Sequence changes in a nanobody against a Nakamurella universal stress protein

The target is a nucleotide-binding universal stress protein of the UspA family, from Nakamurella. All structures and binding outcomes here come from computation, not measurement.

Target sequence: MTIEESNRTVLVGIDGSANSLAALRWALREGAATGSPVEVVHCWIPQTLTDVALGSSQELQVASACMLQNEVAAALADVGPDPVSGRMPVVTQLSRHGNPTAILPERSAGARLLVLGARTSTALSDLFRGNVESACRRHAACPVVVVDERKDAVRHHPAPHTQAVSQ

Starting nanobody: QVQLQESGGGLVQAGGSLRLSCAASGSINRINAMGWYRQAPGKQRELVAHSISGGRTKYADSVKGRFTISRDNAKNTVYLQMNSLKPEDTAVYYCNANIPLDEERSRNYWGQGTQVTVSS

Here is the predicted structure of the unmutated complex.
Amino acid sequence: MTIEESNRTVLVGIDGSANSLAALRWALREGAATGSPVEVVHCWIPQTLTDVALGSSQELQVASACMLQNEVAAALADVGPDPVSGRMPVVTQLSRHGNPTAILPERSAGARLLVLGARTSTALSDLFRGNVESACRRHAACPVVVVDERKDAVRHHPAPHTQAVSQ
Amino acid sequence: QVQLQESGGGLVQAGGSLRLSCAASGSINRINAMGWYRQAPGKQRELVAHSISGGRTKYADSVKGRFTISRDNAKNTVYLQMNSLKPEDTAVYYCNANIPLDEERSRNYWGQGTQVTVSS
Repeated sequence: MTIEESNRTVLVGIDGSANSLAALRWALREGAATGSPVEVVHCWIPQTLTDVALGSSQELQVASACMLQNEVAAALADVGPDPVSGRMPVVTQLSRHGNPTAILPERSAGARLLVLGARTSTALSDLFRGNVESACRRHAACPVVVVDERKDAVRHHPAPHTQAVSQ
Repeated sequence: QVQLQESGGGLVQAGGSLRLSCAASGSINRINAMGWYRQAPGKQRELVAHSISGGRTKYADSVKGRFTISRDNAKNTVYLQMNSLKPEDTAVYYCNANIPLDEERSRNYWGQGTQVTVSS
């Protein structure tokens, strides 16, 4: 892996589910081990008529930013520095208004890896937001890693049309 | 450019107290969260305490009731008051801050660490 490849981000999308938080921990370990910066993305959209009626994207943005702060702080404490390098990962948090099925593939163009939690078979909320894993596997510009907390296993899913360096 | 600087570490006898400070400097409009982590030799870095906007705090179970985090937003400074210190509290203490880059993004910054040594 070249120095320029290690400088590209490890992108992880989270939604608060157990699998997405396992993906976050995996991404932080990867960033600490390789020196790659980590970008943690939470995508938010209004999900109820109450959310729309409030008309305040600022309230949703604040809630998203708070969720990110809490989960990243907990994950950093849990992961700790890389045992070999002693490094903590460089972490940027992004709270983005929009559907993750569009946002994560778009942002993957600047990433070395896109990390996601595996869908659960009971995740009805995916019906409203679409299948993030499927959209990213189809459209991501970098390899996709899917993490499942219960299996403690990581799978690399090469993107069908991934350009490793897209100049 | 943002920098975090810890101070207030040192050697103290068991049962004693120390107050750590962490000042953030650079172009800072606001700080979303500040906190303290620690790392003992041969151990992983662990959360000690953190404070987020809105005044909410969280402590590691091992320090609850003994340590208190506080913030001075005018000085971009976080403090950790450490009372009833135990040899098990011996570690390098690191400051962490989450600072906005823009309306959607923020970044986590780390200080260089300050040594706390509690003698038995």

Residues are numbered sequentially along each chain, not by an antibody scheme.

The starting design lays CDR3 along a target strand. Binder Glu104, Ser106 and Asn108 pair backbone to backbone with target Ser95, Gln93 and Val91, and Glu104 also forms a salt bridge with target Arg96. On the neighbouring helix, binder Asn32 rests against target Gln69, while framework Tyr37 and Trp110 cover target Ala73, Leu76 and Ala77. Every change is made in the binder, and each mutant is compared with the parent, the best design up to that point.

1. Isoleucine 52 to leucine and asparagine 108 to isoleucine. In CDR2, Ile52 grazes target Gln69 and Asn70. Asn108 pairs with target Val91 and hydrogen-bonds to Gln93. Predicted classification: affinity-enhancing. Ile108 keeps the backbone pairing and packs against target Val72, Leu76 and Val91, while Leu52 stays marginal. Covering this hydrophobic patch plausibly outweighs the lost hydrogen bond, though the changes are not tested separately. Both carry forward.

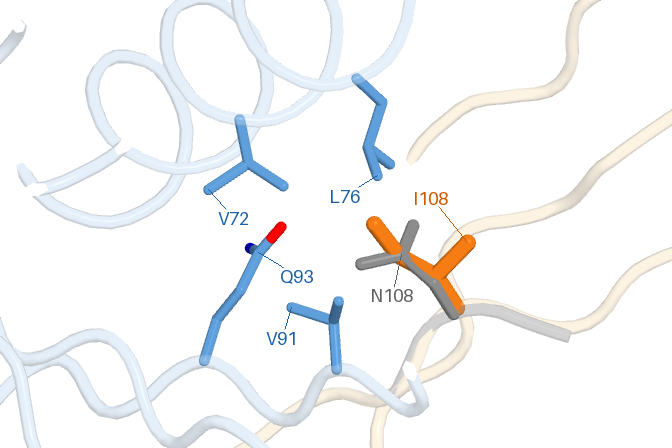
Asparagine 108 to isoleucine beside target Val72, Leu76, Val91 and Gln93, with the old side chain gray, the new one orange and target residues blue. Throughout, dashed lines are the polar contacts of just the one model drawn; some don't hold up in repeat predictions, and the text doesn't count them.

2. Arginine 105 to asparagine and serine 106 to aspartate. Arg105 lies against target Thr92 and Leu94, and Ser106 bonds to target Gln93 through backbone and side chain. Flagging this pair as probably far looser than the parent. No reliable pose emerges. Shortening one side chain and charging the next may unsettle the middle of the paired strand.

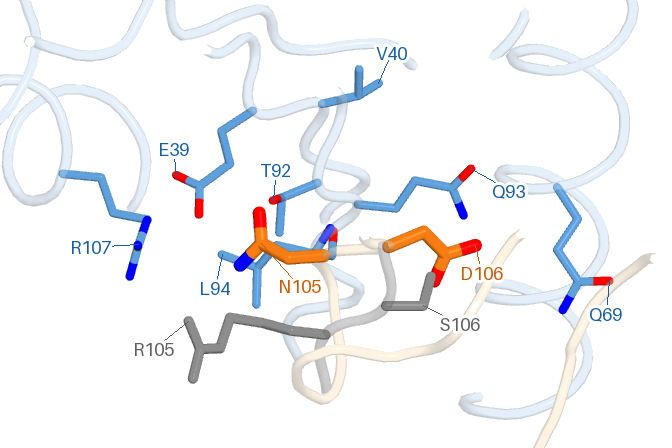
Arginine 105 to asparagine and serine 106 to aspartate, overlaid on the parent's pose near target Thr92, Gln93 and Leu94.

3. Glycine 54 to threonine and glutamate 103 to aspartate. Gly54 has no consistent contact, and Glu103 brushes target Gln61. The binder with these changes is expected to bind more avidly than the parent. Asp103 makes a backbone hydrogen bond to target Gln61, and Thr54 just reaches target Cys66 and Asn70. Binder Asn32 gains a bond to target Gln69 and binder Gln44 meets the loop at target Pro81, although Tyr37 loses helix contacts. The gain may come from small adjustments across the interface. Both changes are kept.

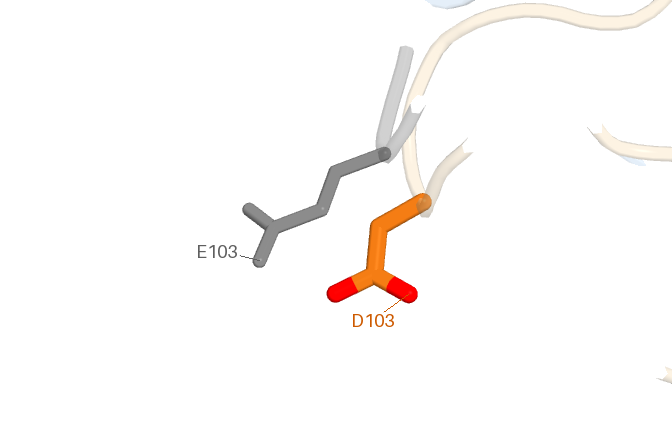
Glutamate 103 to aspartate, with no target residue near enough to draw.

4. Asparagine 32 to lysine, serine 106 to arginine and arginine 107 to serine. Asn32 bonds to target Gln69, Ser106 pairs with target Gln93, and binder Arg107 leans on target Thr92. Predicted classification: strongly affinity-reducing. The pose shifts, Arg106 finds no stable partner, and binder Arg105 ends up near the like charge of the target's Arg107. Broken strand pairing is a likely contributor.

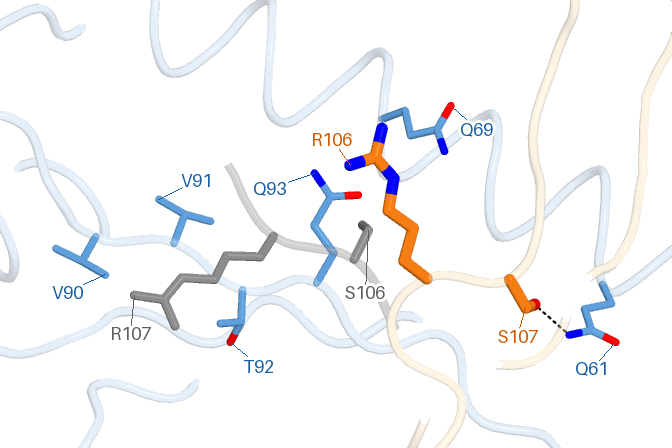
Serine 106 to arginine and arginine 107 to serine, with target Gln61, Gln69, Thr92 and Gln93.

5. Asparagine 32 to leucine and arginine 56 to serine. Asn32 packs and hydrogen-bonds with target Gln69, while Arg56 has no regular partner. Flagging these as probably looser than the parent. Leu32 retains the packing, but its side chain cannot hydrogen-bond, and binder Ser53 loses a bond to target Asn70. Fewer polar links to the helix may explain the drop in this setting.

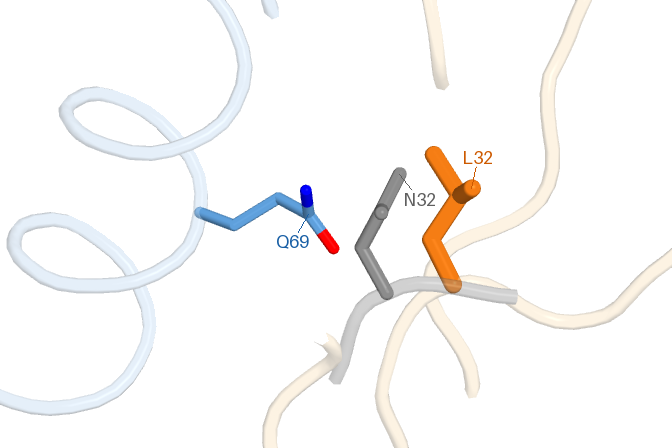
Asparagine 32 to leucine beside target Gln69.

6. Asparagine 96 to isoleucine and asparagine 98 to tryptophan. At the base of CDR3, Asn96 skims target Leu76, and Asn98 touches target Gln69 and bonds to Gln93. This mutant is predicted to bind much less avidly than the parent. Trp98 keeps those contacts and adds target Ala73, but the pose moves and binder Asn32 leaves Gln69. The indole may be too bulky for the space between helix and strand.

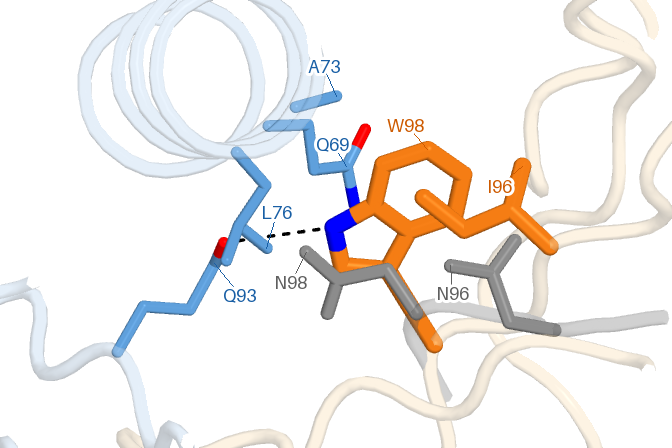
Asparagine 98 to tryptophan and asparagine 96 to isoleucine, with target Gln69, Ala73, Leu76 and Gln93.

7. Asparagine 98 to serine and arginine 105 to phenylalanine. Asn98 spans target Gln69 and Gln93, and Arg105 rests on target Leu94. Predicted classification: strongly affinity-reducing. The binder docks differently, with Phe105 among target Val41, Leu94, Arg96, Ile103 and Arg107, and Ser98 away from Gln93. The ring's new packing apparently does not make up for the original arrangement.

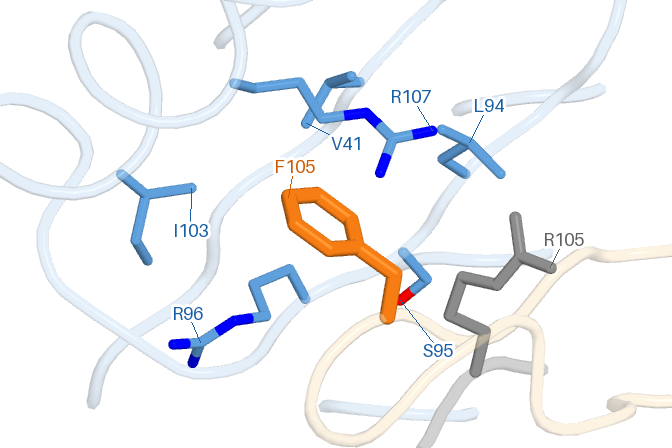
Arginine 105 to phenylalanine, with the parent overlaid on the mutant's pose near target Val41, Leu94, Arg96 and Ile103.

8. Glutamate 104 to glutamine and serine 106 to proline. Glu104 pairs with target Ser95 and forms the salt bridge to Arg96, and Ser106 pairs with target Gln93. Flagging this mutant as probably much looser than the parent. Its placement is uncertain. Glutamine has no charge and proline has no backbone NH, so two anchors are probably weakened at once.

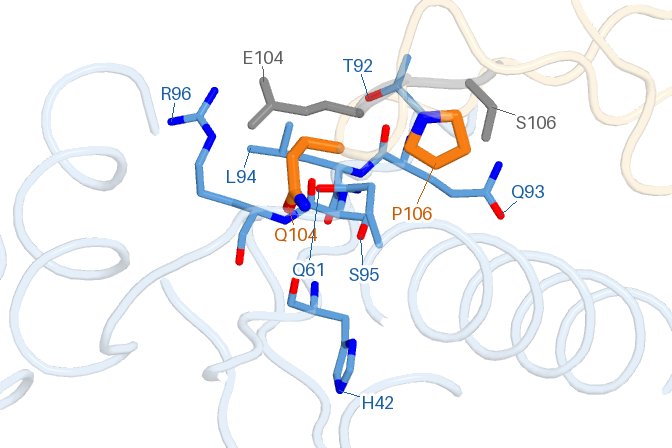
Glutamate 104 to glutamine and serine 106 to proline, overlaid on the parent's pose along target Gln93 to Arg96.

9. Asparagine 96 to methionine and aspartate 103 to glutamine. Asn96 lightly touches target Leu76, and the Asp103 backbone bonds to target Gln61. The binder with this pair should, by prediction, bind far less avidly than the parent. The pose shifts, Gln103 has no lasting contact, and binder Asn32 again leaves target Gln69. Both mutants with a hydrophobic residue at 96 move, which suggests that it disturbs the loop's base, but neither isolates it.

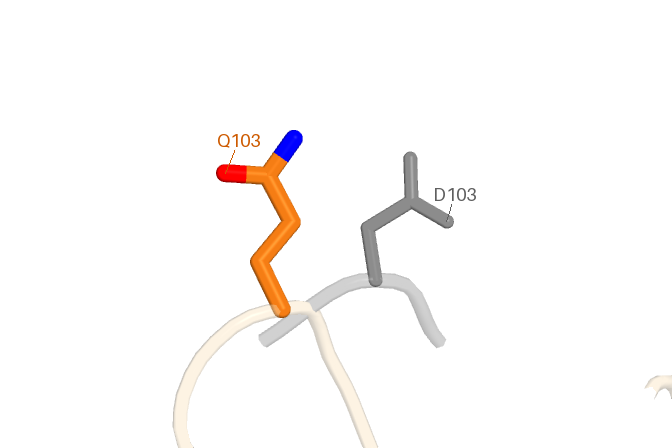
Aspartate 103 to glutamine, with the parent overlaid on the mutant's pose and no target residue near enough to draw.

10. Asparagine 32 to leucine, arginine 56 to serine and asparagine 98 to aspartate. Asn32 and Asn98 both touch target Gln69, Asn98 bonds to target Gln93, and Arg56 is free. Predicted classification: affinity-enhancing. Asp98 keeps the Gln93 bond. The pose shifts, so that binder Ala33 meets target Gln69 and Tyr37 engages target Ala73 and Leu76. Mutant 5 differs only in lacking Asp98, so the aspartate makes the difference in this background. A carboxylate may accept the glutamine's hydrogen bond better while adding no bulk. All three changes carry forward.

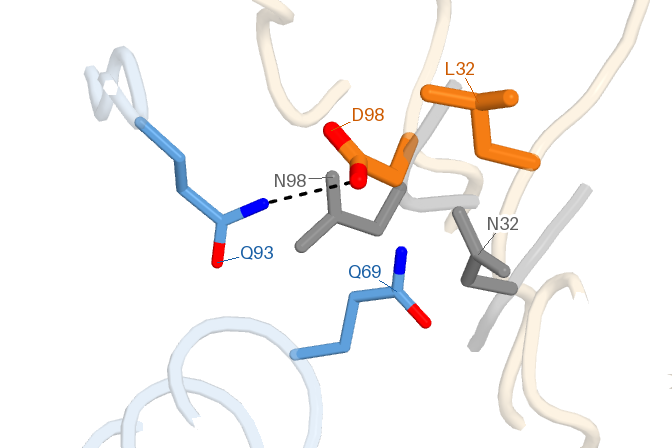
Asparagine 98 to aspartate and asparagine 32 to leucine, with target Gln69 and Gln93.

11. Leucine 52 to methionine, serine 53 to proline and arginine 107 to tyrosine. Leu52 sits on target Asn70, Ser53 bonds to target Gln69 through backbone and side chain, and binder Arg107 bonds to target Thr92. Flagging this set as probably far looser than the parent. Met52 adds packing on target Gln69 and Tyr107 lies on target Val90, but the hydrogen bonds from 53 and 107 disappear. Packing seems a poor substitute for them.

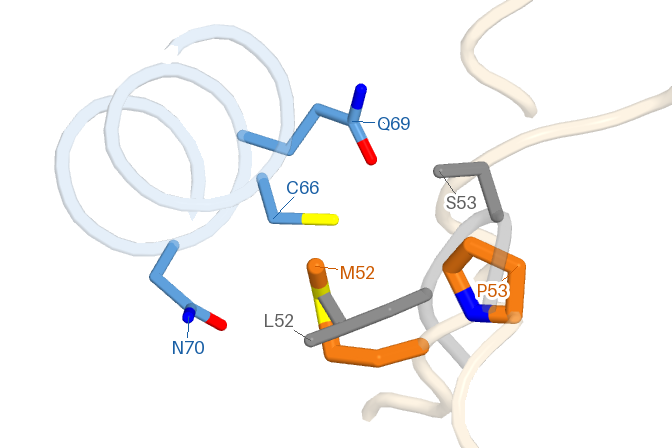
Leucine 52 to methionine and serine 53 to proline, with target Cys66, Gln69 and Asn70.

12. Aspartate 103 to serine, arginine 105 to isoleucine and serine 106 to proline. Asp103 now only grazes target Gln61, Arg105 covers target Thr92 and Leu94, and Ser106 pairs with target Gln93. This mutant is expected to bind much less avidly than the parent. It settles into no dependable pose. As in mutant 8, proline probably interrupts the strand pairing.

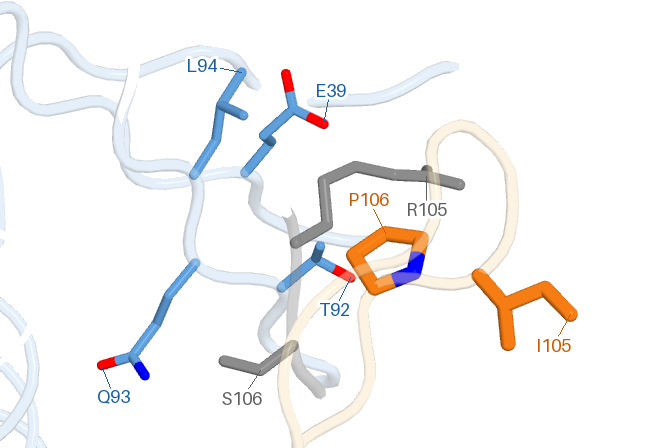
Arginine 105 to isoleucine and serine 106 to proline, overlaid on the parent's pose near target Thr92, Gln93 and Leu94.

13. Glutamate 104 to asparagine and isoleucine 108 to tyrosine. Glu104 holds the salt bridge to target Arg96, and Ile108 packs on target Leu76 and Val91. Predicted classification: strongly affinity-reducing. Both backbone pairings survive, but Asn104 loses Arg96 and bonds to target Gln61, while Tyr108 lies against target Val72, Leu76 and Gln93. The missing charge, the larger ring or both may be responsible.

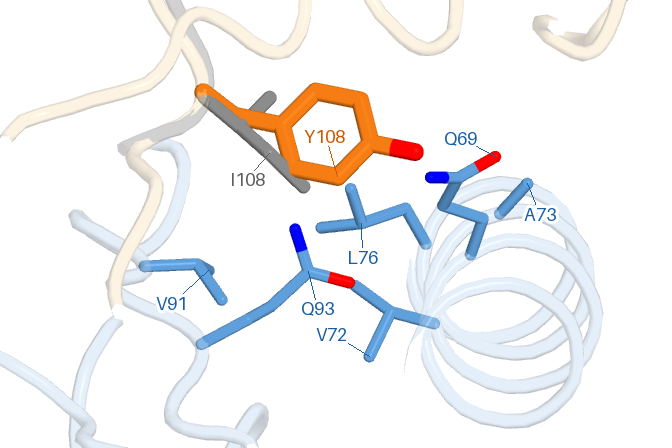
Isoleucine 108 to tyrosine, with target Val72, Leu76, Val91 and Gln93.

14. Serine 106 to isoleucine and arginine 107 to leucine. These residues hydrogen-bond to target Gln93 and Thr92, respectively. Flagging the pair as probably much looser than the parent. The complex cannot be modelled with confidence. Two hydrophobic side chains likely suit these polar partners poorly, and isoleucine may also crowd position 106.

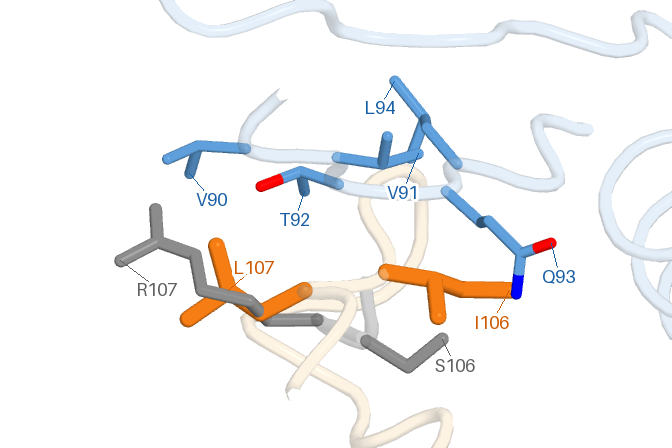
Serine 106 to isoleucine and arginine 107 to leucine, overlaid on the parent's pose along target Val90 to Leu94.

15. Serine 53 to leucine and leucine 101 to phenylalanine. Ser53 bonds to target Gln69, and Leu101 just reaches target Thr92. The binder with these changes is predicted to bind far less avidly than the parent. Leu53 loses contact. Phe101 packs on target Thr92, binder Arg107 loses its bond there, and binder Arg105 approaches the target's Arg107. Lost hydrogen bonds and charge repulsion could both contribute.

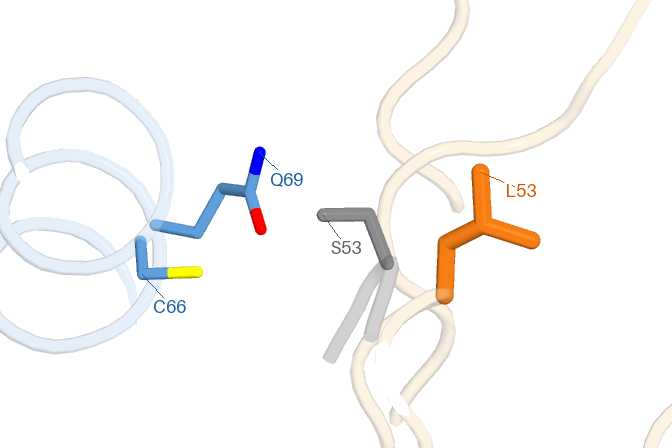
Serine 53 to leucine near target Cys66 and Gln69.

16. Leucine 52 to threonine, threonine 54 to isoleucine and aspartate 98 to tyrosine. Leu52 rests on target Asn70, Thr54 brushes target Val62 and Cys66, and Asp98 bonds to target Gln93. Predicted classification: strongly affinity-reducing. Thr52 makes only faint contacts and Ile54 packs on target Cys66. Tyr98 trades the Gln93 bond for one to the backbone of target Ala73, and binder Ser53 loses its backbone bond to target Gln69. As with tryptophan, a ring at 98 may crowd the interface.

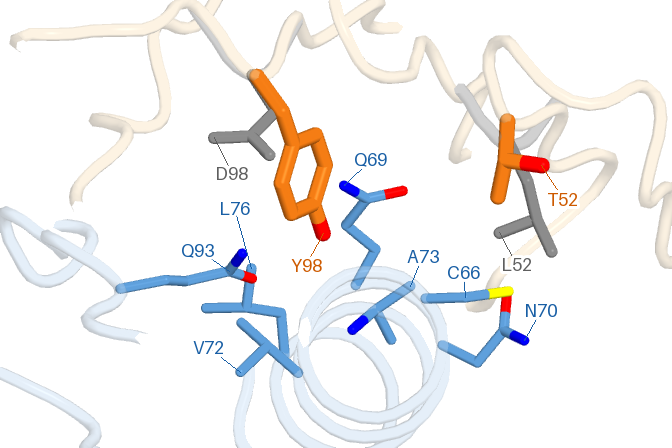
Aspartate 98 to tyrosine and leucine 52 to threonine, with target Gln69, Asn70, Ala73 and Gln93.

17. Leucine 52 to serine and aspartate 103 to glycine. Leu52 packs on target Asn70, and Asp103 skims target Gln61. Flagging these as probably indistinguishable from the parent. Both new residues make little or no contact, and binder Ser106 loses its side-chain bond to target Gln93. Binder His50 now bonds to target Asn70 and Thr54 packs on target Cys66, which may compensate. The parent is retained.

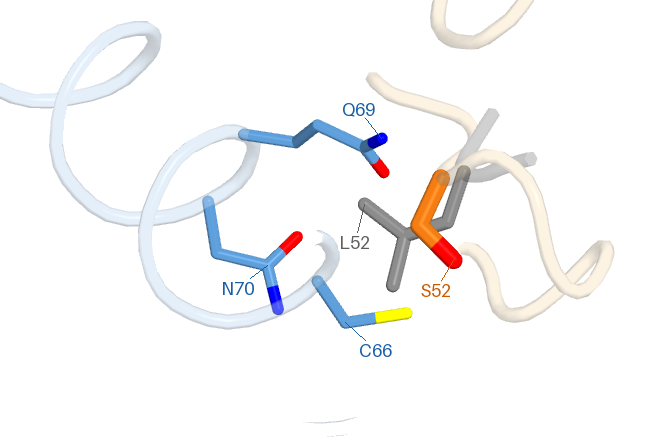
Leucine 52 to serine, with target Cys66, Gln69 and Asn70.

The best design is mutant 10, which carries Leu32, Leu52, Thr54, Ser56, Asp98, Asp103 and Ile108. It is predicted to bind far better than the starting design, and its interface is modelled with confidence.

Final nanobody: QVQLQESGGGLVQAGGSLRLSCAASGSINRILAMGWYRQAPGKQRELVAHSLSTGSTKYADSVKGRFTISRDNAKNTVYLQMNSLKPEDTAVYYCNADIPLDDERSRIYWGQGTQVTVSS

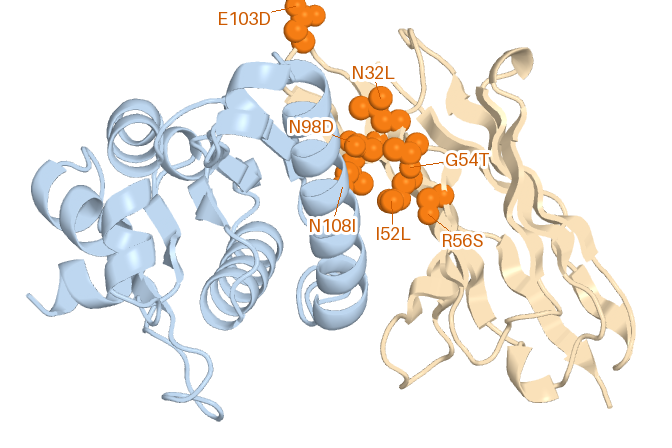
The final complex, with the target pale blue, the binder pale orange and side chains that differ from the start as orange spheres.

The predictions favor a binder whose CDR3 pairs through positions 104, 106 and 108 with target Ser95, Gln93 and Val91. They favor glutamate at 104 to reach target Arg96, a small serine at 106, and a branched aliphatic residue at 108 against target Leu76 and Val91. The arginines at 105 and 107 are best kept along target Thr92 and Leu94. Aspartate at 98, facing target Gln93, has the most direct support, since the other preferences rest on combined changes.

On the helix, the favored design has binder Ser53 bonding to target Gln69, with framework Tyr37, Leu47 and Trp110 covering the hydrophobic face around target Ala73 and Leu76. Binder positions 52 and 103 appear to tolerate smaller residues. The predictions argue against proline in the paired strand, any of the tested replacements at 53 or 106, aromatic rings at 98, hydrophobic residues at 96, and losing the charge at 104.